# Fitting a nanobody to a Sphingomonas GAF domain

How does a binder cover a greasy surface without stranding the polar groups around it? This site on a GAF domain-containing protein from Sphingomonas posed that problem. Aromatic and aliphatic side chains lay among charged residues and exposed backbone, so burying the first could mean stripping water from the rest.

The target sequence was: MSPHPANEAQREQAVIRSGALHATGRAELQRVVDLACETFVAPMSSVSIVFRDWQYLIATKGMKAGVYRRSTSFCGHAIMAPDTTFCVPDATRDPRFAGNPVVTDGMELRFYAGAPIIDDHGLPLGTICVIDVEPREPISPSEAQCLETLAADIMAIFHRHALVPTGEPV

The starting nanobody (VHH) was: QVQLAESGGGLVQPGGSLRLSCSASGGTFGITIWGWYRQAPGKQRELVASIFEGGFVGTNYADSVKGRFTISRDNVEKRVYLEMNNLKPEDTAVYYCNAVDPYGEYWGQGTQVTVSS

A model of the two together, with the target as the first chain:
């Protein structure tokens, strides 16, 4: 079960104010997941937003978009340390995930690397990740920086589409 | 600003049915997430059902209501519904409508559902 950070109320407000939950299906986000798969030669990528008990896969490549439980998510763990890229080289050998349904059943996830998407106040909204059904070597510092750059690009996409906070139409 | 109004609550016998409705007024943006939450006396508010529409449609239900309750929405009328069938005494609670748009999150004032023989 993924943990909740101590600042969860502030993080929830950051998610709402970012507009991320309204960004599903945007072509700019699709280009990010496509680039992630290409760059990492990975079969799967997603932009995942963590809100309350759910993860919202708002852009995907190689996997189904949808709303999934936060309690079994990898991104729920990744946002707990927002200043680092989260990497699980082989989920079957990680005590946090070896019994996870996405590892033991269904997708049979083995490799996960995800960079938190960080707002202007240091609050993580979710992740950009790459996923494989085969284990991999731990990501290098340059690979982690690549994911972190994509996370910053996603935050920039959210900023360009942000609405006026007073409720007036844009 | 967005204001939410629930209706459709009431007293019903076990095994009965109710249909809750919630309407949004104010605001100029479509609602991306509608939710129904409930709170029994002395308990924490819990999710009952939610419906997401942003580029796909996704519905989620609490395990205790799956198969008995159905959430649906009308984007033109800015309404969400909760069809509740085969009601049980443990469904007794105040039911709250919840909505999320680009500017914020909104809650209704609640409607009482009482399931009693």

All structures and effects described here were computed, and none was confirmed by experiment. Each trial was compared with the parent sequence, meaning the best design up to that point. Numbering runs sequentially along each chain and follows no antibody scheme.

## CDR3 and its neighbouring loops

The first trial, Thr28Asn/Pro102Asn, gave a predicted loss. It placed amides in the binder's CDR1 and CDR3 and removed a backbone-restricting proline. Neither the starting design nor the variant could be placed reliably on the target, so no contact explained the result.

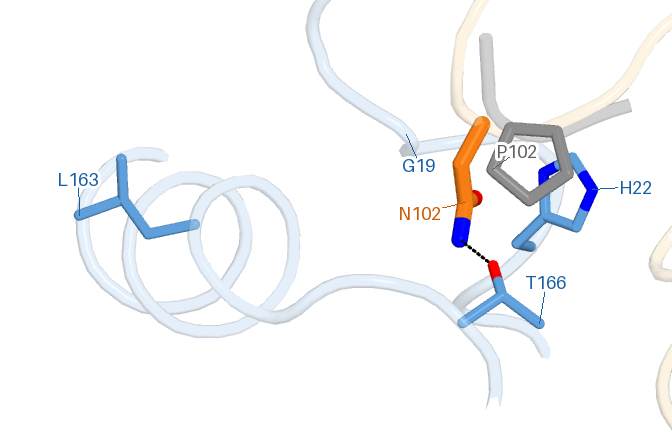
Binder Pro102Asn is shown near target His22 and Thr166, with the old side chain gray, the new one orange and target residues blue. These views use one predicted model apiece and draw its polar contacts as dashes; only those that persist from model to model count as bonds in the text.

Thr32Trp/Gly55Asn/Glu105Gln was predicted to weaken binding. It added bulk to CDR1, replaced a CDR2 glycine and neutralized a CDR3 charge. The binder's position stayed uncertain, and so did the cause.

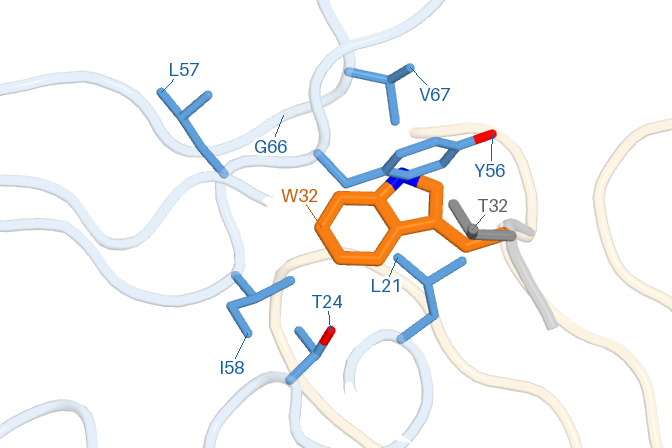
Binder Thr32Trp is shown with target Leu21, Tyr56 and Val67, the old binder laid onto the new pose.

For Thr32Val/Pro102Glu, the predicted effect was negative. CDR1 gave up a hydroxyl and CDR3 acquired an acid, but there was still no dependable complex to interpret. The starting design remained the parent sequence.

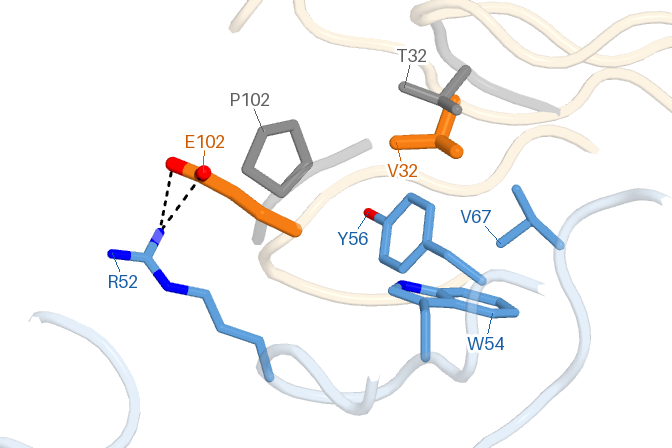
Binder Thr32Val/Pro102Glu is shown with target Arg52, Trp54, Tyr56 and Val67, the old binder laid onto the new pose.

Pro102Glu/Tyr103Arg, both in CDR3, brought a predicted gain and became the parent sequence. Now there was an interface to read. Binder Glu102 rested against His22 on a target helix, formed a backbone hydrogen bond with it, and also hydrogen-bonded to the backbone of target Thr166. Binder Arg103 only grazed target Pro165. Although the glutamate made the closer contacts, it had also been part of the preceding loss, so neither mutation could take the credit alone.

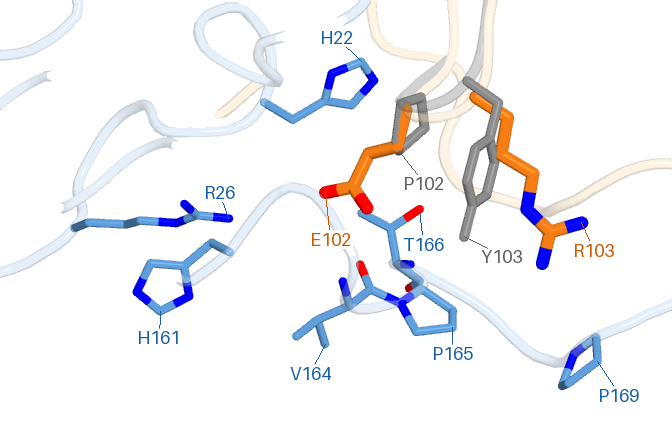
Binder Pro102Glu/Tyr103Arg is shown with target His22, Pro165 and Thr166.

## CDR1 and CDR2 between helix and strands

Gly27Leu/Phe52Lys/Gly58Ala was predicted to diminish binding sharply. Neither glycine had made a steady contact, but Phe52 in the binder's CDR2 had lain against target Tyr56 and Val67, both on strands. The variant had no reliable placement. A charged lysine would plausibly suit that hydrophobic patch poorly, though the other mutations may have contributed.

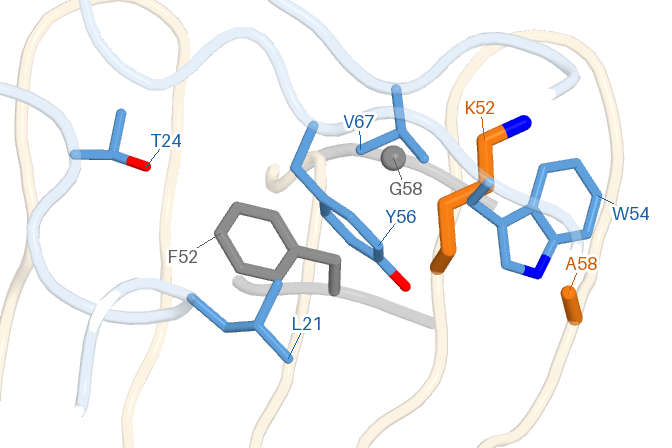
Binder Phe52Lys/Gly58Ala is shown with target Leu21, Tyr56 and Val67.

Gly26Met/Gly54Glu produced a large predicted loss. Binder Gly26 in CDR1 had no stable partner, whereas Gly54 in CDR2 had formed a backbone hydrogen bond with Thr24 in a target loop. Afterwards the complex was ill defined. Glycine permits close approach and unusual backbone angles, and glutamate may have interfered with either.

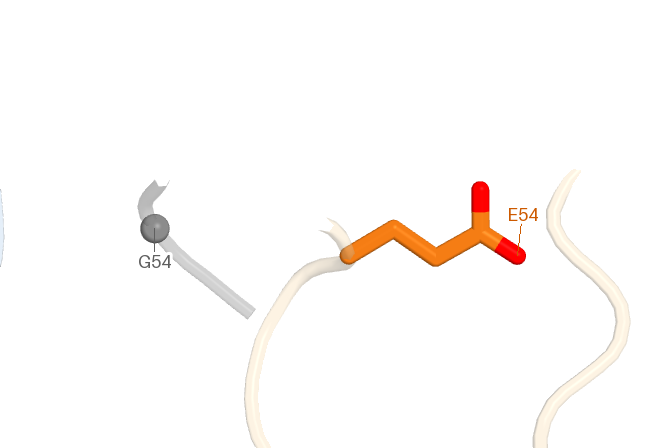
Binder Gly54Glu is shown with the variant laid onto the earlier pose and no target residue close enough to draw.

Gly30Ser/Gly58Ala/Asp101Thr was predicted to strengthen binding greatly, and all three mutations were carried forward. In CDR2, Ala58 now met target Val67, where glycine had made no lasting contact. In CDR1, the backbone hydrogen bond from Gly30 to target His22 gave way to a light touch from serine. In CDR3, Asp101 had skimmed target Ile16 and His22, while threonine skimmed only the histidine.

Elsewhere, binder Arg103 gained a salt bridge with target Glu168, while binder Ile33, Asn60 and Asn98 lost contacts with target Leu21, Val67 and Arg52, respectively. A methyl group against valine was an attractive explanation, as was one less charge to desolvate. But Gly58Ala had also appeared in a losing combination, and no mutation was tested separately.

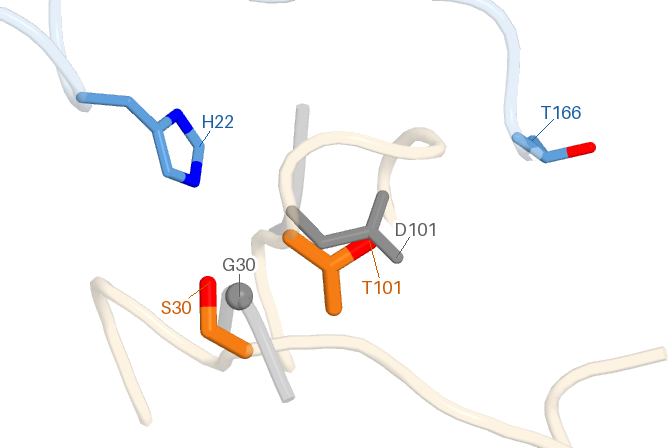
Binder Gly30Ser/Asp101Thr is shown with target His22 and Thr166.

Thr32Gln/Ile33Met/Glu105Arg was expected to reduce affinity substantially. Binder Thr32 had sat against target His22 and hydrogen-bonded to it, and binder Ile33 had contacted the rings of target Phe51 and Tyr56. Binder Glu105 had touched target Ile16 and formed a salt bridge with target Arg52. No trustworthy pose remained. Putting one arginine opposite another was a likely penalty, and the longer CDR1 side chains may also have fitted poorly.

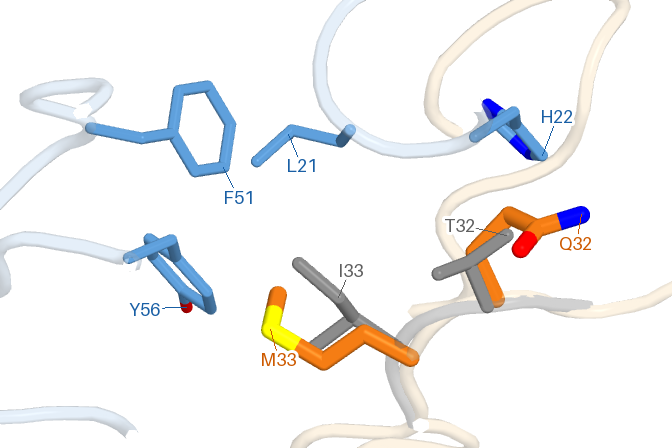
Binder Thr32Gln/Ile33Met is shown with target His22, Phe51 and Tyr56, the variant laid onto the earlier pose.

With Phe52Leu/Phe56Gly, the predicted effect was strongly negative. Binder Phe52 had covered target Thr24, Tyr56 and Val67, while binder Phe56 had spread across target Thr24, Ala65, Gly66 and Val67. Without these CDR2 rings, the binder had no clear position. Leucine kept some hydrophobic character, but the pair probably offered too little surface to cover this patch.

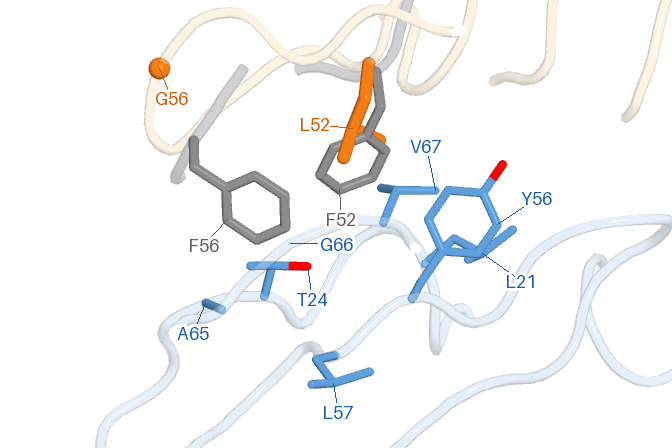
Binder Phe52Leu/Phe56Gly is shown with target Thr24, Tyr56, Gly66 and Val67, the variant laid onto the earlier pose.

Ser30His/Gly54Leu came out as a predicted loss. Binder His30 kept the faint contact with target His22 and also brushed target Thr166. Binder Leu54 leaned on target His22 and Thr24, but glycine's backbone hydrogen bond to Thr24 disappeared, as did the salt bridge from binder Arg103 to target Glu168. The added packing apparently did not repay what it displaced.

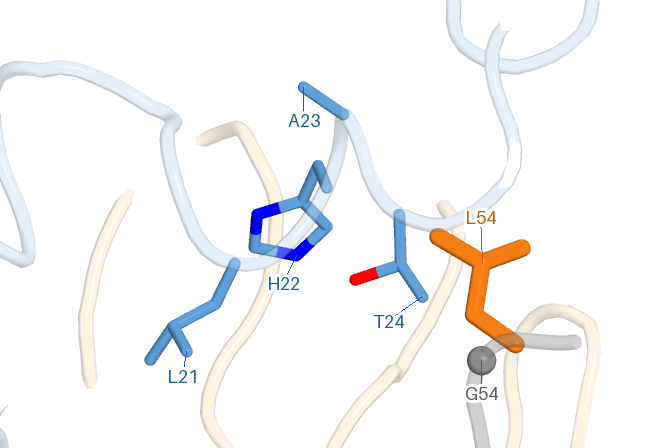
Binder Gly54Leu is shown with target Leu21, His22, Ala23 and Thr24.

Phe52Asn/Gly54Thr was predicted to weaken binding severely. A small amide replaced the binder ring that had faced target Thr24, Tyr56 and Val67, and a branched residue replaced the glycine bonded to target Thr24. The resulting pose was unreliable. Lost hydrophobic cover and a more restricted backbone were both reasonable suspects.

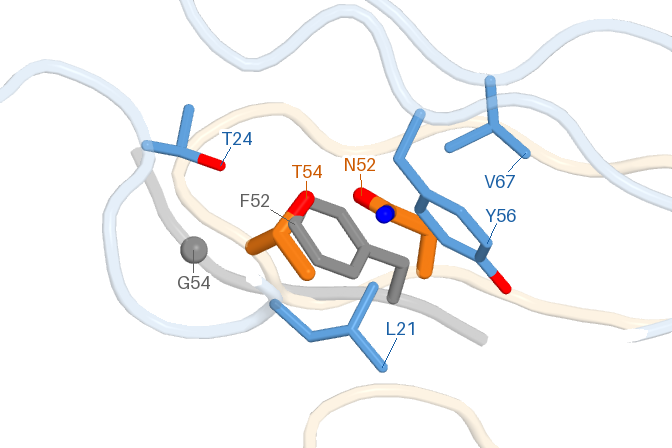
Binder Phe52Asn/Gly54Thr is shown with target Leu21, Thr24, Tyr56 and Val67.

## Around target Leu21 and His22

A large predicted loss followed Thr32Ser/Val100Tyr/Glu102Ser. Binder Thr32 and Glu102 had each engaged target His22 through packing and a hydrogen bond, and Val100 in CDR3 had rested on target Phe51. The variant could not be positioned with confidence. The serines may have left the histidine less well enclosed, or tyrosine may have crowded a space suited to valine.

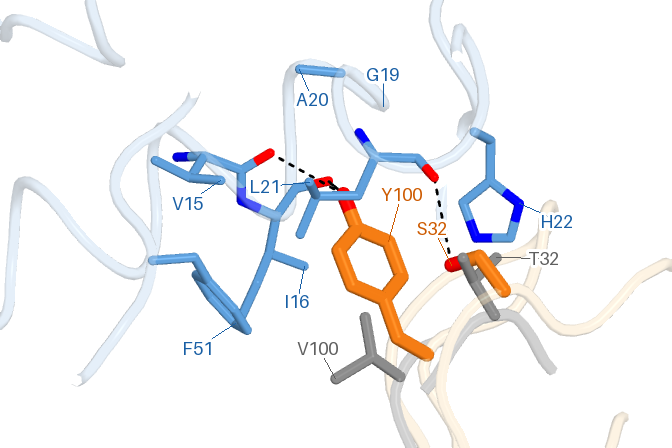
Binder Thr32Ser/Val100Tyr is shown with target Ile16, Leu21, His22 and Phe51.

Thr32Val/Val57Ile was expected to enhance affinity, and it became the parent sequence. Valine has roughly threonine's shape, with a methyl in place of the hydroxyl. Binder Val32 gave up the hydrogen bond to target His22 but stayed against that ring and added contact with target Leu21. Position 57 in CDR2 had no steady target contact before or after, and binder Arg103 lost its salt bridge with target Glu168.

Better nonpolar packing was a plausible reading, although Ile57 could have acted indirectly. Thr32Val had also been part of an early loss, before any pose was established, so any benefit may have depended on the surrounding sequence.

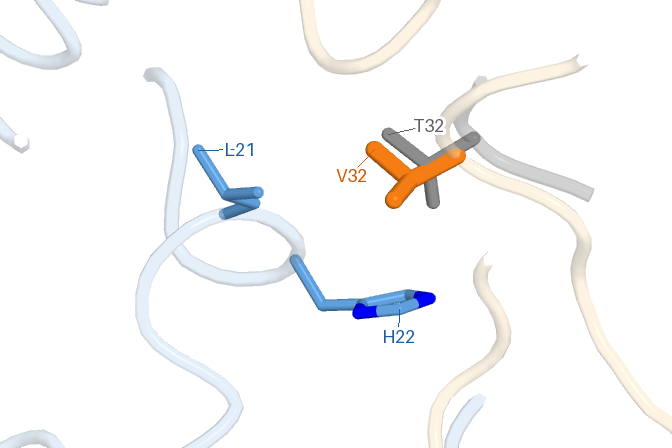
Binder Thr32Val is shown with target Leu21 and His22.

## The target's strands and their edges

Phe56Gln/Glu105Asp was predicted to diminish binding markedly. Binder Phe56 had spanned target Thr24, Ala65, Gly66 and Val67, whereas glutamine scarcely reached Ala65. Binder Asp105 preserved both the contact with target Ile16 and the salt bridge with target Arg52. That arginine exchanged a hydrogen bond with binder Tyr37 for one with binder Asn98, and binder Asn60 regained contact with target Val67. Because the acid kept its partners, the missing ring seemed the likelier cause.

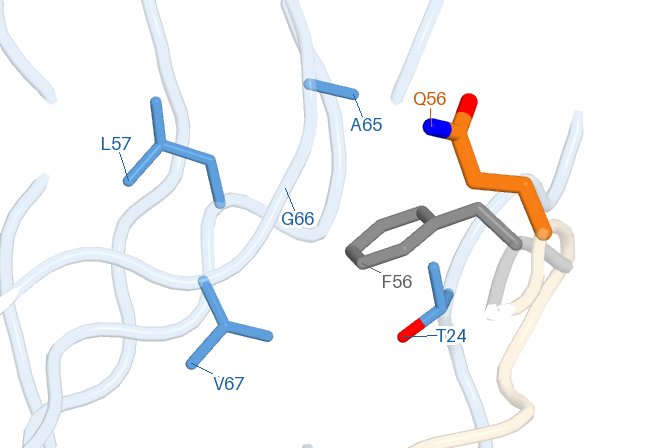
Binder Phe56Gln is shown with target Thr24, Ala65, Gly66 and Val67.

Phe29Ser/Val100Ile left predicted binding essentially unchanged, and the parent sequence was kept. In CDR1, Phe29 had lacked a steady contact, and serine merely grazed target Glu168. Binder Ile100 retained valine's contact with target Phe51 and also reached target Ile16. Both mutations may have been tolerated, or their effects may have cancelled.

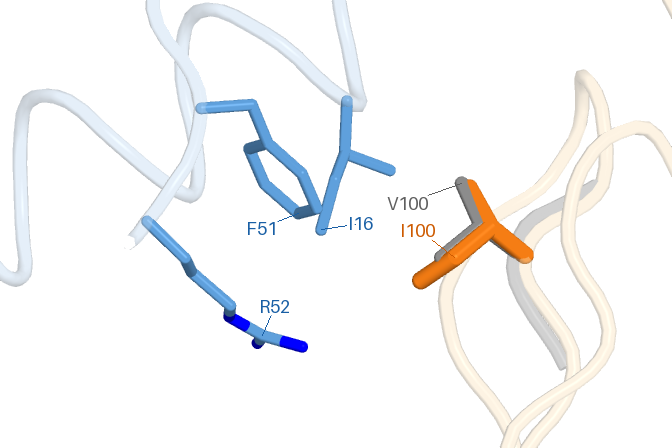
Binder Val100Ile is shown with target Ile16, Phe51 and Arg52.

Phe52His/Gly54Asp was expected to reduce affinity greatly. Binder Phe52 had nestled among target Leu21, Thr24, Tyr56 and Val67, and binder Gly54 had held its backbone hydrogen bond to Thr24. The variant yielded no dependable complex. Histidine is aromatic but smaller and more polar than phenylalanine, and aspartate added bulk and charge at a point of close approach. Either could have been responsible.

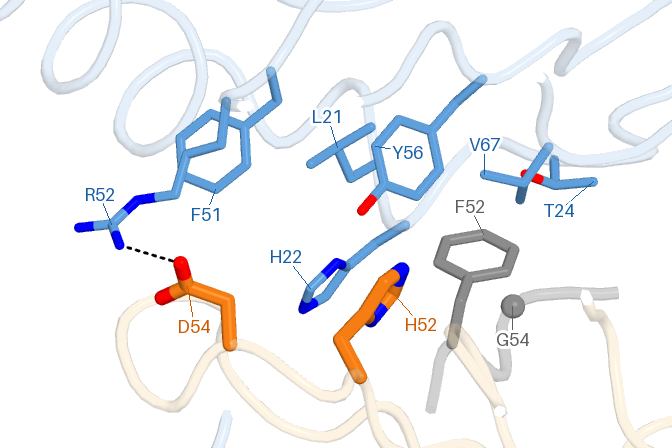
Binder Phe52His/Gly54Asp is shown with target Leu21, Thr24, Tyr56 and Val67.

## The whole interface

The best design carried Gly30Ser/Thr32Val/Val57Ile/Gly58Ala/Asp101Thr/Pro102Glu/Tyr103Arg. It showed a large predicted gain over the start, with moderate confidence in the modelled interface.

Its sequence was: QVQLAESGGGLVQPGGSLRLSCSASGGTFSIVIWGWYRQAPGKQRELVASIFEGGFIATNYADSVKGRFTISRDNVEKRVYLEMNNLKPEDTAVYYCNAVTERGEYWGQGTQVTVSS

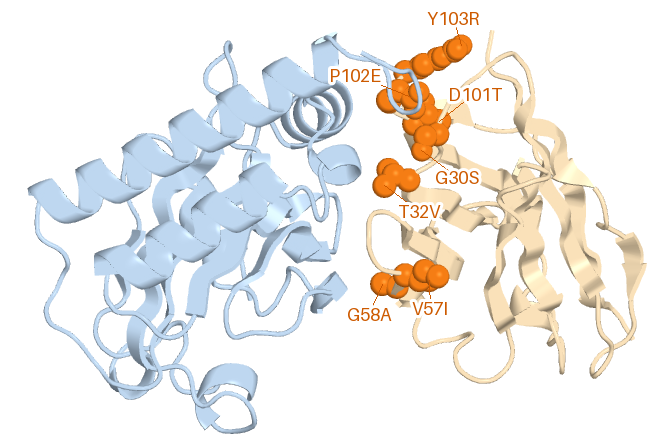
The final complex is shown with the target pale blue, the binder pale orange and the side chains that differ from the start as orange spheres.

So what did this target want? In CDR2, the predictions favored large nonpolar rings at binder positions 52 and 56, covering the surface from target Thr24 to Val67, with a small alanine nearby at 58. They favored glycine at binder position 54, where the backbone bonded to target Thr24. Every trial that replaced either ring or that glycine gave a predicted loss, though always with more than one mutation.

Over target Leu21, Phe51 and Tyr56, the predictions favored compact, branched hydrophobic residues: binder Val32, Ile33 and Val100, with isoleucine apparently tolerated at 100. Around target His22, the favored design made backbone hydrogen bonds through binder Ser30 and Glu102, the latter also packing against the histidine. It paired target Arg52 with an acid at binder position 105 and a hydrogen bond from framework Tyr37.

Other framework contacts went untested. Binder Leu47 and Asn60 lay against target Trp54, and binder Asp63 formed a salt bridge with target Arg69, which also sat near the like charge of binder Lys66.

The predictions disfavored combinations that shrank the CDR2 rings or made them polar, added a side chain at binder position 54, reversed the charge at 105, or put tyrosine at 100 while trimming the side chains around target His22. They favored close nonpolar cover of the greasy surface, with partners kept for target His22, Thr24 and Arg52.